Minibinder mutations against a DNA repair protein from Maricaulis

The target is the MmcB-related DNA repair protein of Maricaulis.

Target sequence: MEHAGLMDLTDVASASNPDIDDAQALMRGAARLLWQMGFSAIPEFILPDGRRADLMAIGRKGEMTIVEIKSGIADFRADNKWENYQGYCERIYFAVSQRFPHELIPEHAGLIVADGFGGAVVRESPVLALAPARRKALTLRFARAAADRLMRVDEGPTPSL

Starting binder sequence: MSRRERRRRRRMKELVRSLYIFLRYMAKKRGSSIMDDVDAFTLEDFRRLLEESLEDPELRKVNPEQIEELLELLEEGGFTEEDFRAVIRR

Predicted structure:
């Protein structure tokens, strides 16, 4: 699987304001927060409808949480509404920098403020309905995605033999 | 330092960083300047604001268990002003 993002191919052109334009820093901070909260997270997780969640996280009891990174004002579009994730998680958060104009984030979604070192939940997500059969299927999908990515990371040196 | 104490200190630093971000967000949202000068903001100020957050009906809806955990850990001692400054200045 090709893992190079736009940043890898255009590093010279990617210099920017680290708090607003640095989606990778926001991703790191949000992932660290999720881990501190007891979740395990996979970036760029493909949902069953083909959409890609920025972070999909599974809690210790199988709770499914989606976090969407919003690194700049241009990231807001009508087709990124939180309704697109209904049926695929119990909770959804937007993660933004401290300097992001937070009033632009839908008030009925959860909100995380993050930087490259960590983050905080600043508004709780509502609890969304997630059918038990769907959670079971997502758990399997999560496990398979995690296993596949782990095997690709470990392909260089000798596998655990 | 024991493995348990290292874990406790790591947890404290994680909570301090996270809850500092939380309080800074809430102060900005409420138009308060109380956290504008990071060099003047002390661990005692931080502890006081955390305690006040638990008494505020709107603030305590967010992160109340984490705030209670950190306040308990801080009461047990061993976390200094120097530790605090190192965490919030990162």
């Amino acid at each position: 699987m090709e893992h190079a993002g736009l940043m890898d191919l255009t590093d010279v052109a990617s210099a920017s304001n680290p708090d607003i334009d640095d989606a990778q820093a926001l991703m790191r901070g949000a992932a660290r927060l999720l881990w501190q909260m007891g979740f395990s997270a996979i970036p760029e997780f493909i949902l069953p409808d083909g959409r890609r969640a920025d972070l999909m996280a599974i809690g210790r009891k199988g709770e499914m949480t989606i976090v969407e990174i919003k690194s700049g004002i241009a990231d807001f579009r009508a087709d990124n509404k939180w309704e697109n994730y209904q049926g695929y998680c119990e909770r959804i958060y937007f993660a933004v920098s401290q300097r992001f104009p937070h009033e632009l984030i839908p008030e009925h979604a959860g909100l995380i403020v993050a930087d490259g070192f960590g983050g905080a939940v600043v508004r709780e997500s509502p609890v969304l309905a997630l059918a038990p059969a769907r959670r079971k299927a997502l758990t399997l999908r999560f496990a398979r995605a995690a296993a596949d990515r782990l095997m690709r990371v470990d392909e260089g040196p000798t596998p655990s033999l | 330092m024991s493995r348990r104490e290292r874990r406790r200190r790591r947890r404290m630093k994680e909570l301090v960083r996270s809850l500092y971000i939380f309080l800074r967000y809430m102060a900005k949202k409420r138009g308060s300047s109380i956290m504008d000068d990071v060099d003047a903001f002390t661990l005692e100020d931080f502890r006081r604001l955390l305690e006040e957050s638990l008494e505020d009906p709107e603030l305590r809806k967010v992160n109340p268990e984490q705030i209670e955990e950190l306040l308990e850990l801080l009461e047990e001692g061993g976390f200094t002003e120097e530790d605090f400054r190192a965490v919030i200045r990162r």

Every structure and outcome here is computed by prediction, and none has been measured in a laboratory.

1. The mutation p.Ile67Phe, in the binder's third helix, is predicted to weaken binding. Neither side chain has a lasting contact with the target, but nearby binder Asn63 loses its hydrogen bond to the backbone of target Val121. The bulkier ring may act indirectly, by shifting the helix. The starting binder remains the working design.

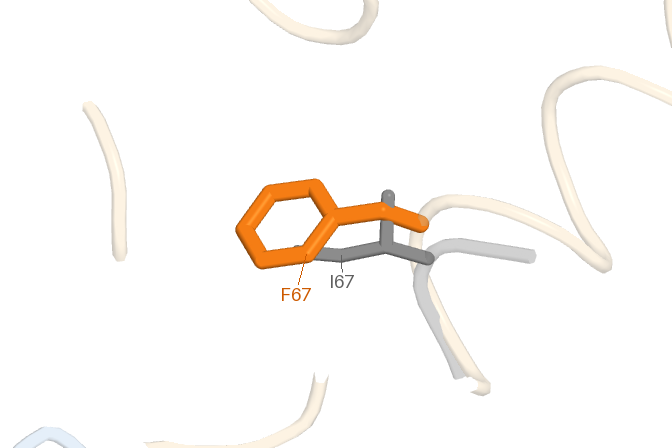
Close-up of p.Ile67Phe, with the old side chain gray and the new one orange; target residues, blue in these views, are too distant to be drawn here. Each close-up shows one of several predicted models, with close polar atoms joined by dashes; the text counts only contacts that most of the models share.

2. With p.Ile21Leu, in the first helix, predicted binding is about the same. Isoleucine rests against target Val113, Gly119 and Ala120, whereas leucine lies against Asp115, Gly118 and Gly119 and hydrogen-bonds through its backbone to target Gln98. Binder Arg11 loses its bond to the backbone of target Gln36. The site seems to accept either aliphatic shape, and isoleucine stays.

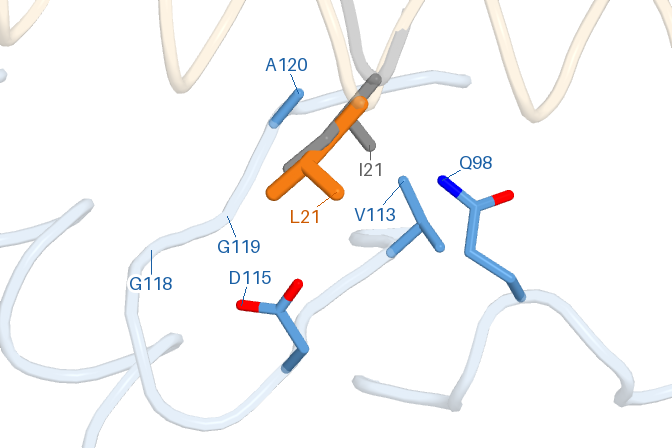
The p.Ile21Leu site with target Gln98, Val113, Asp115, Gly118, Gly119 and Ala120.

3. The first-helix mutant p.Glu14Gly is more likely to bind, by the model. Glutamate presses against target Gln36, which glycine only grazes, and binder Arg17 gains a contact with target Phe117. Glycine usually costs helical stability, so the benefit plausibly comes from removing a long, acidic side chain and letting the helix settle. This mutant becomes the working design.

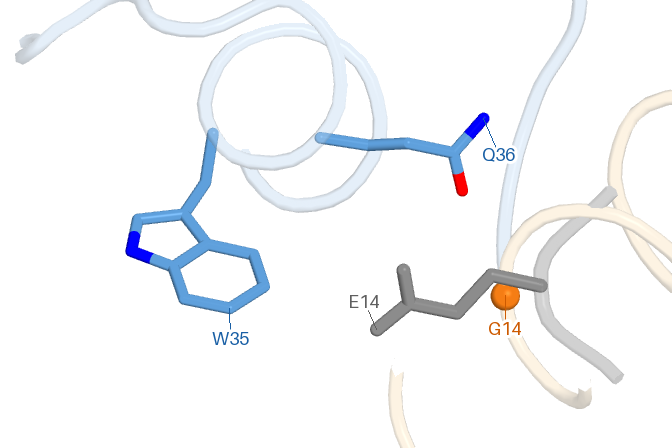
The p.Glu14Gly site beside target Trp35 and Gln36.

4. For p.Arg17Gln together with p.Arg24Pro, both in the first helix, the predicted effect is strongly negative. In the working design these arginines form salt bridges with target Asp115, while Arg17 also lies against target Phe117 and Arg24 against target Gln98. The model cannot place the mutant reliably, so its contacts are unknown. Lost positive charge and a proline-distorted helix are both plausible causes, which this pair cannot separate. Neither mutation is kept.

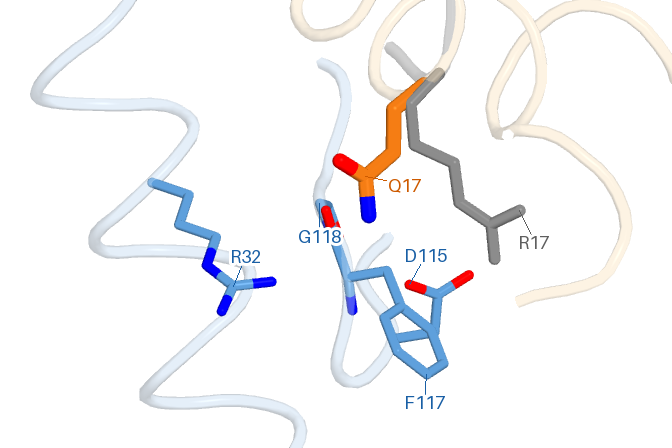
The p.Arg17Gln site, with the mutant laid onto the earlier pose, near target Arg32, Asp115, Phe117 and Gly118.

5. The mutation p.Arg24Thr leaves predicted binding essentially unchanged. Threonine gives up the salt bridge to target Asp115 but still touches target Gln98, which gains a hydrogen bond from the backbone of binder Ile21. The charge at position 24 therefore appears dispensable, at least while Arg17 is present. The working design retains arginine.

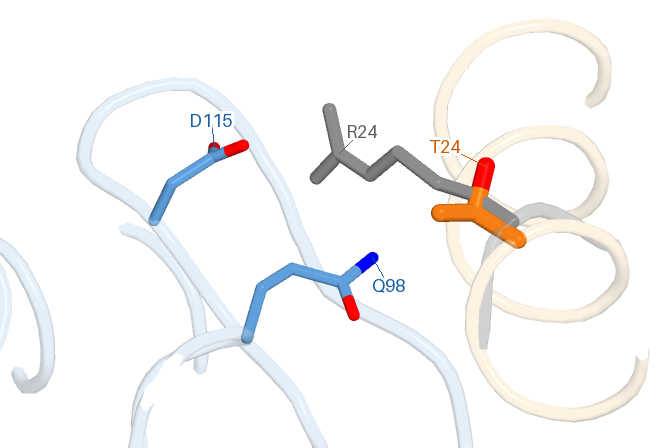
The p.Arg24Thr site with target Gln98 and Asp115.

6. By the model, the first-helix mutant p.Arg11His is about as likely to bind as the working design. Arginine donates a hydrogen bond to the backbone of target Gln36, while the shorter histidine makes no persistent contact. That bond evidently contributes little, and the mutation is not adopted.

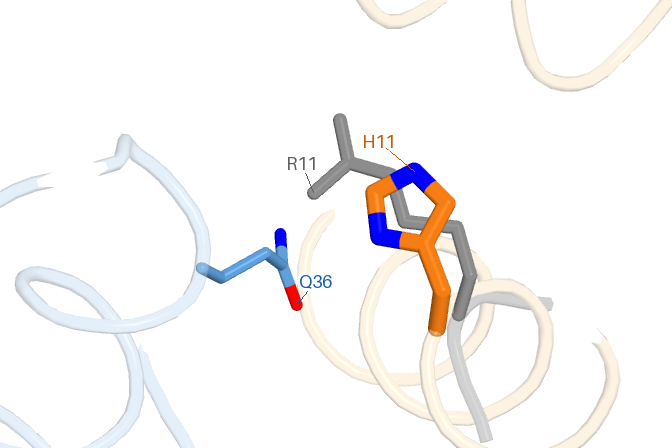
The p.Arg11His site and target Gln36.

7. The predicted effect of p.Gly14Ser is neutral. Where glycine merely brushes target Gln36, serine forms a hydrogen bond with it. A small polar side chain thus seems to fit, although the new bond may only replace one to water. Glycine stays.

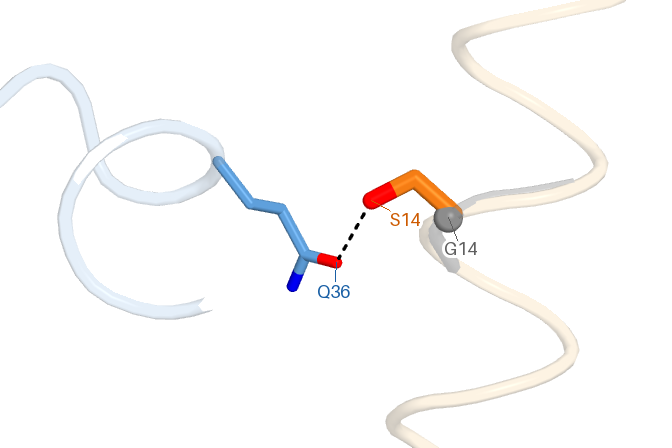
The p.Gly14Ser site next to target Gln36.

8. The mutant p.Leu15Asn, also in the first helix, is predicted to bind far worse. Leucine sits against target Gln36, which asparagine scarcely reaches. Binder Arg11 loses its bond to the backbone of that residue, and the backbone of binder Gly14 gains a bond to it. Asparagine is polar and poorly suited to helices, so it may disturb both local packing and the binder's fold. Leucine is retained.

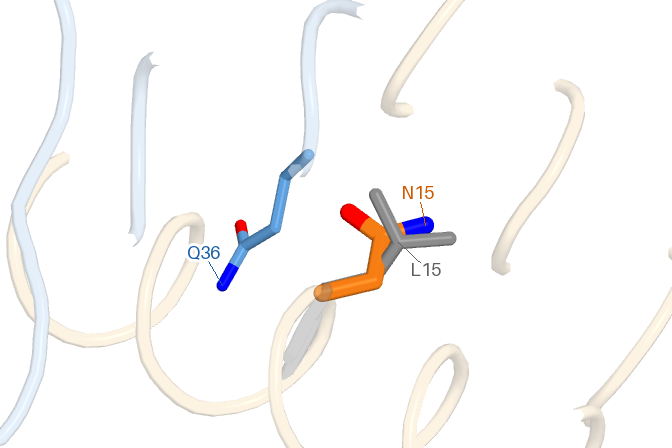
The p.Leu15Asn site and target Gln36, with the old binder laid onto the new pose.

9. In the third helix, p.Val62Tyr is predicted to weaken binding greatly. Valine nestles against Val121 and Val122 on a target strand. Tyrosine contacts Val122 and Arg123 instead, and binder Phe22 loses touch with target Val122. The ring is probably too large for a spot that a compact hydrophobic group fills well. The working design is unchanged.

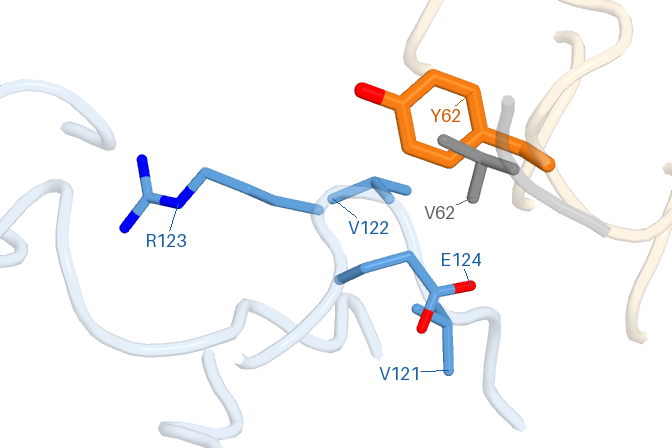
The p.Val62Tyr site with target Val121, Val122, Arg123 and Glu124.

10. Combining p.Tyr25Arg in the first helix with p.Asn63Asp in the third makes the binder much less likely to bind, by the model. Tyr25 covers target His102, Val113 and Val122, and Asn63 hydrogen-bonds to the backbone of target Val121. No dependable arrangement emerges for the mutant complex. Arginine would bring charge to a largely nonpolar patch, and aspartate lacks asparagine's hydrogen-bond donor, so either could be responsible. Both are discarded.

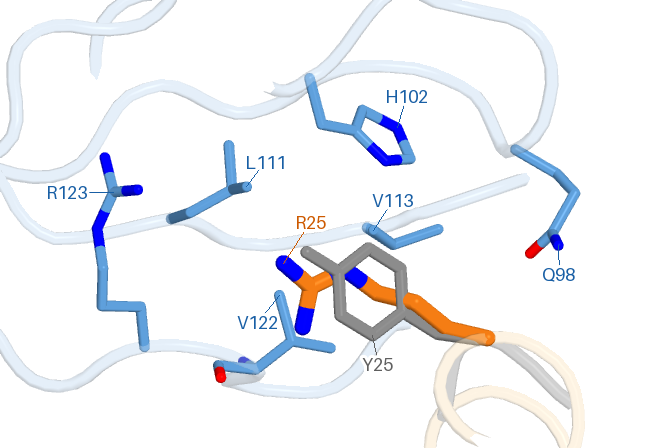
The p.Tyr25Arg site, with the mutant laid onto the earlier pose, among target Gln98, His102, Leu111, Val113, Val122 and Arg123.

11. For p.Ser18Leu, in the first helix, the predicted effect is large and negative. Serine hydrogen-bonds to the backbone of target Gly119. Leucine trades this for contacts with target Leu33 and Ala120, while the backbone of binder Gly14 gains a bond to target Gln36. The added hydrophobic contact apparently cannot repay the loss of a small hydroxyl side chain close to the target's backbone. Serine stays.

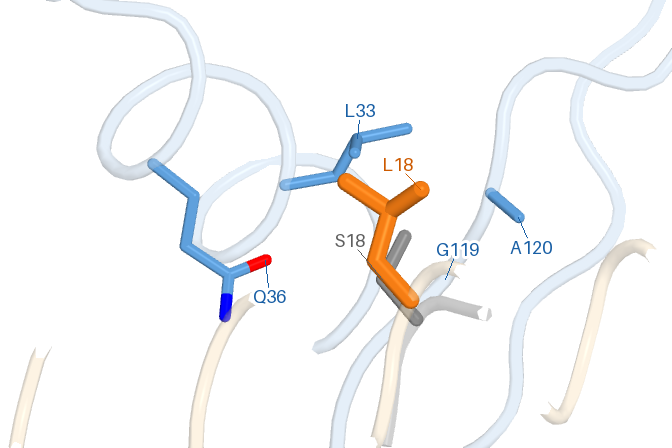
The p.Ser18Leu site with target Leu33, Gln36, Gly119 and Ala120.

12. Together, p.Met26Phe in the first helix and p.Pro64Gly in the third are predicted to strengthen binding. Methionine only skims target Val122, whereas phenylalanine settles against it as binder Phe22 loses that contact. Position 64 has no stable target contact before or after. The ring may cover the valine better, or losing proline may relax the third helix, and neither mutation can take sole credit. Both enter the working design.

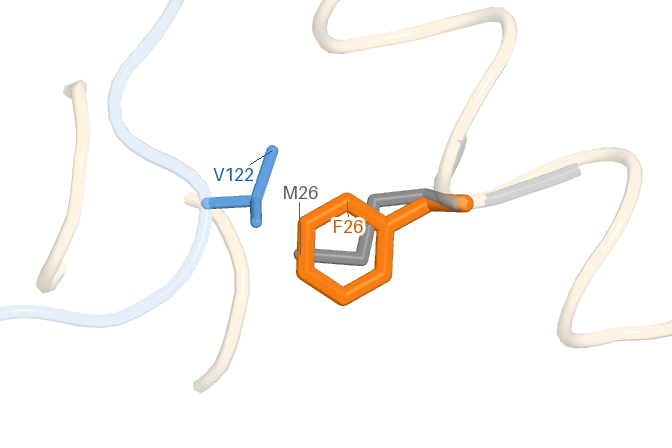
The p.Met26Phe site beside target Val122.

13. The mutant p.Val62Ala is predicted to bind worse. The close fit of valine with target Val121 and Val122 gives way to glancing contacts with these residues and Glu124. Binder Arg10 newly meets target Trp35, without making up the difference. Alanine seems too small where tyrosine seemed too large, and valine is kept.

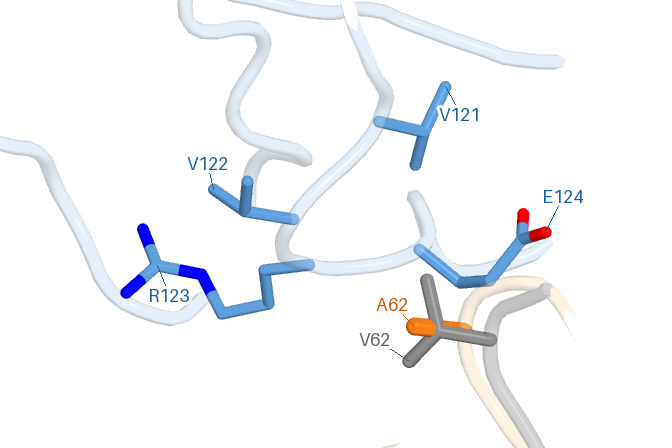
The p.Val62Ala site with target Val121, Val122, Arg123 and Glu124.

14. The first-helix pair p.Leu15Asn and p.Arg17Asn is less likely to bind, by the model. Position 15 loses what is now only a faint contact with target Gln36. Asn17 forfeits the salt bridge to target Asp115 and just brushes target Phe117 and Gly118, and binder Ile21 loses contact with Gly118. Binder Arg90 pairs with Asp115 instead, and binder Phe22 returns to target Val122, perhaps softening the loss. Since p.Leu15Asn is unfavorable alone in an earlier design, the cost of losing Arg17 remains uncertain. Neither mutation is carried forward.

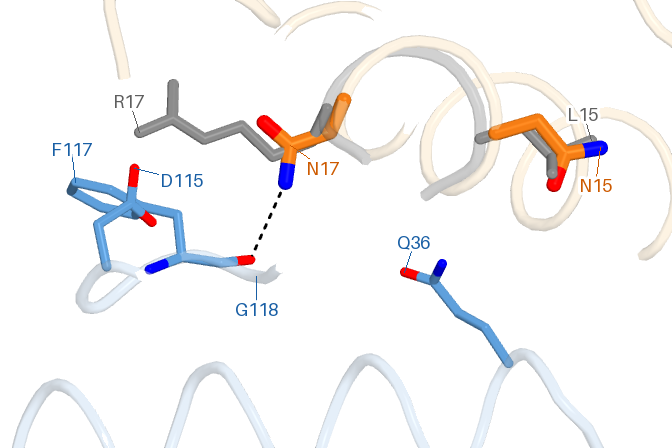
The p.Arg17Asn and p.Leu15Asn sites with target Gln36, Asp115, Phe117 and Gly118.

15. With p.Gly14Ala and p.Phe26Leu, the predicted effect is negative. Alanine, like glycine, hardly reaches target Gln36, but leucine fails to hold the contact that Phe26 makes with target Val122. Binder Phe22 takes up that contact, and binder Arg24 and Lys28 gain hydrogen bonds to target Gln98. Because serine is tolerated at position 14, loss of the ring is the likelier cause, though it is not tested alone. Both mutations are set aside.

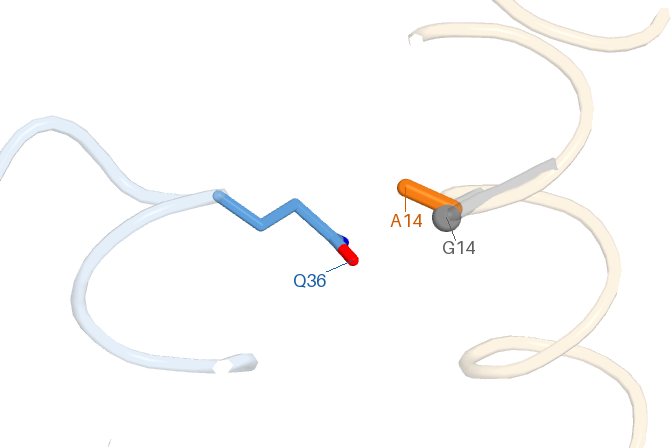
The p.Gly14Ala site near target Gln36.

The best design overall is mutant 12, which carries p.Glu14Gly, p.Met26Phe and p.Pro64Gly. It is predicted to bind far better than the starting binder, and its interface is modelled with confidence.

Final binder sequence: MSRRERRRRRRMKGLVRSLYIFLRYFAKKRGSSIMDDVDAFTLEDFRRLLEESLEDPELRKVNGEQIEELLELLEEGGFTEEDFRAVIRR

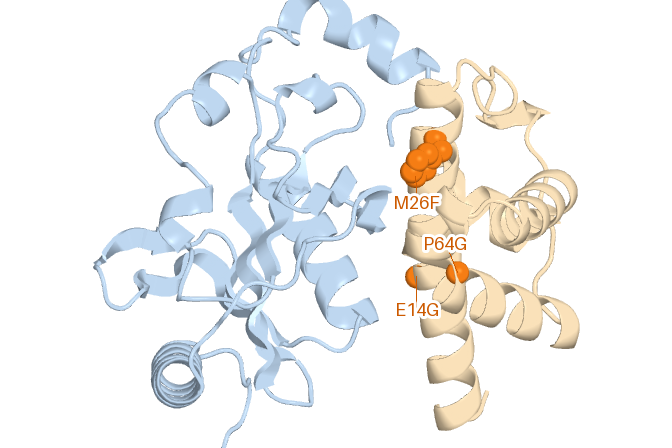
The whole final complex, with the target pale blue, the binder pale orange and the side chains that differ from the start as orange spheres.

For this target, the predictions favor well-fitted hydrophobic cover of the strands bearing Val113 and Gly118 to Val122. The binder supplies it with isoleucine or leucine at position 21, aromatic rings at 25 and 26, and valine at 62, though the evidence for the rings comes from paired mutations. Hydrogen bonds to the target's backbone accompany this packing, from binder Ser18 to Gly119 and from binder Asn63 to Val121. Binder Arg17 complements target Asp115 and Phe117 but is never tested alone, while the arginines at 11 and 24 each appear replaceable. Near target Gln36, the model prefers glycine or serine at binder position 14 and leucine at 15.

The predictions argue against glutamate at binder position 14, asparagine at 15, a bulky hydrophobe at 18, a much larger or smaller side chain at 62, and phenylalanine at 67. Less certainly, they discourage proline at 24 and new charges at 25 and 63.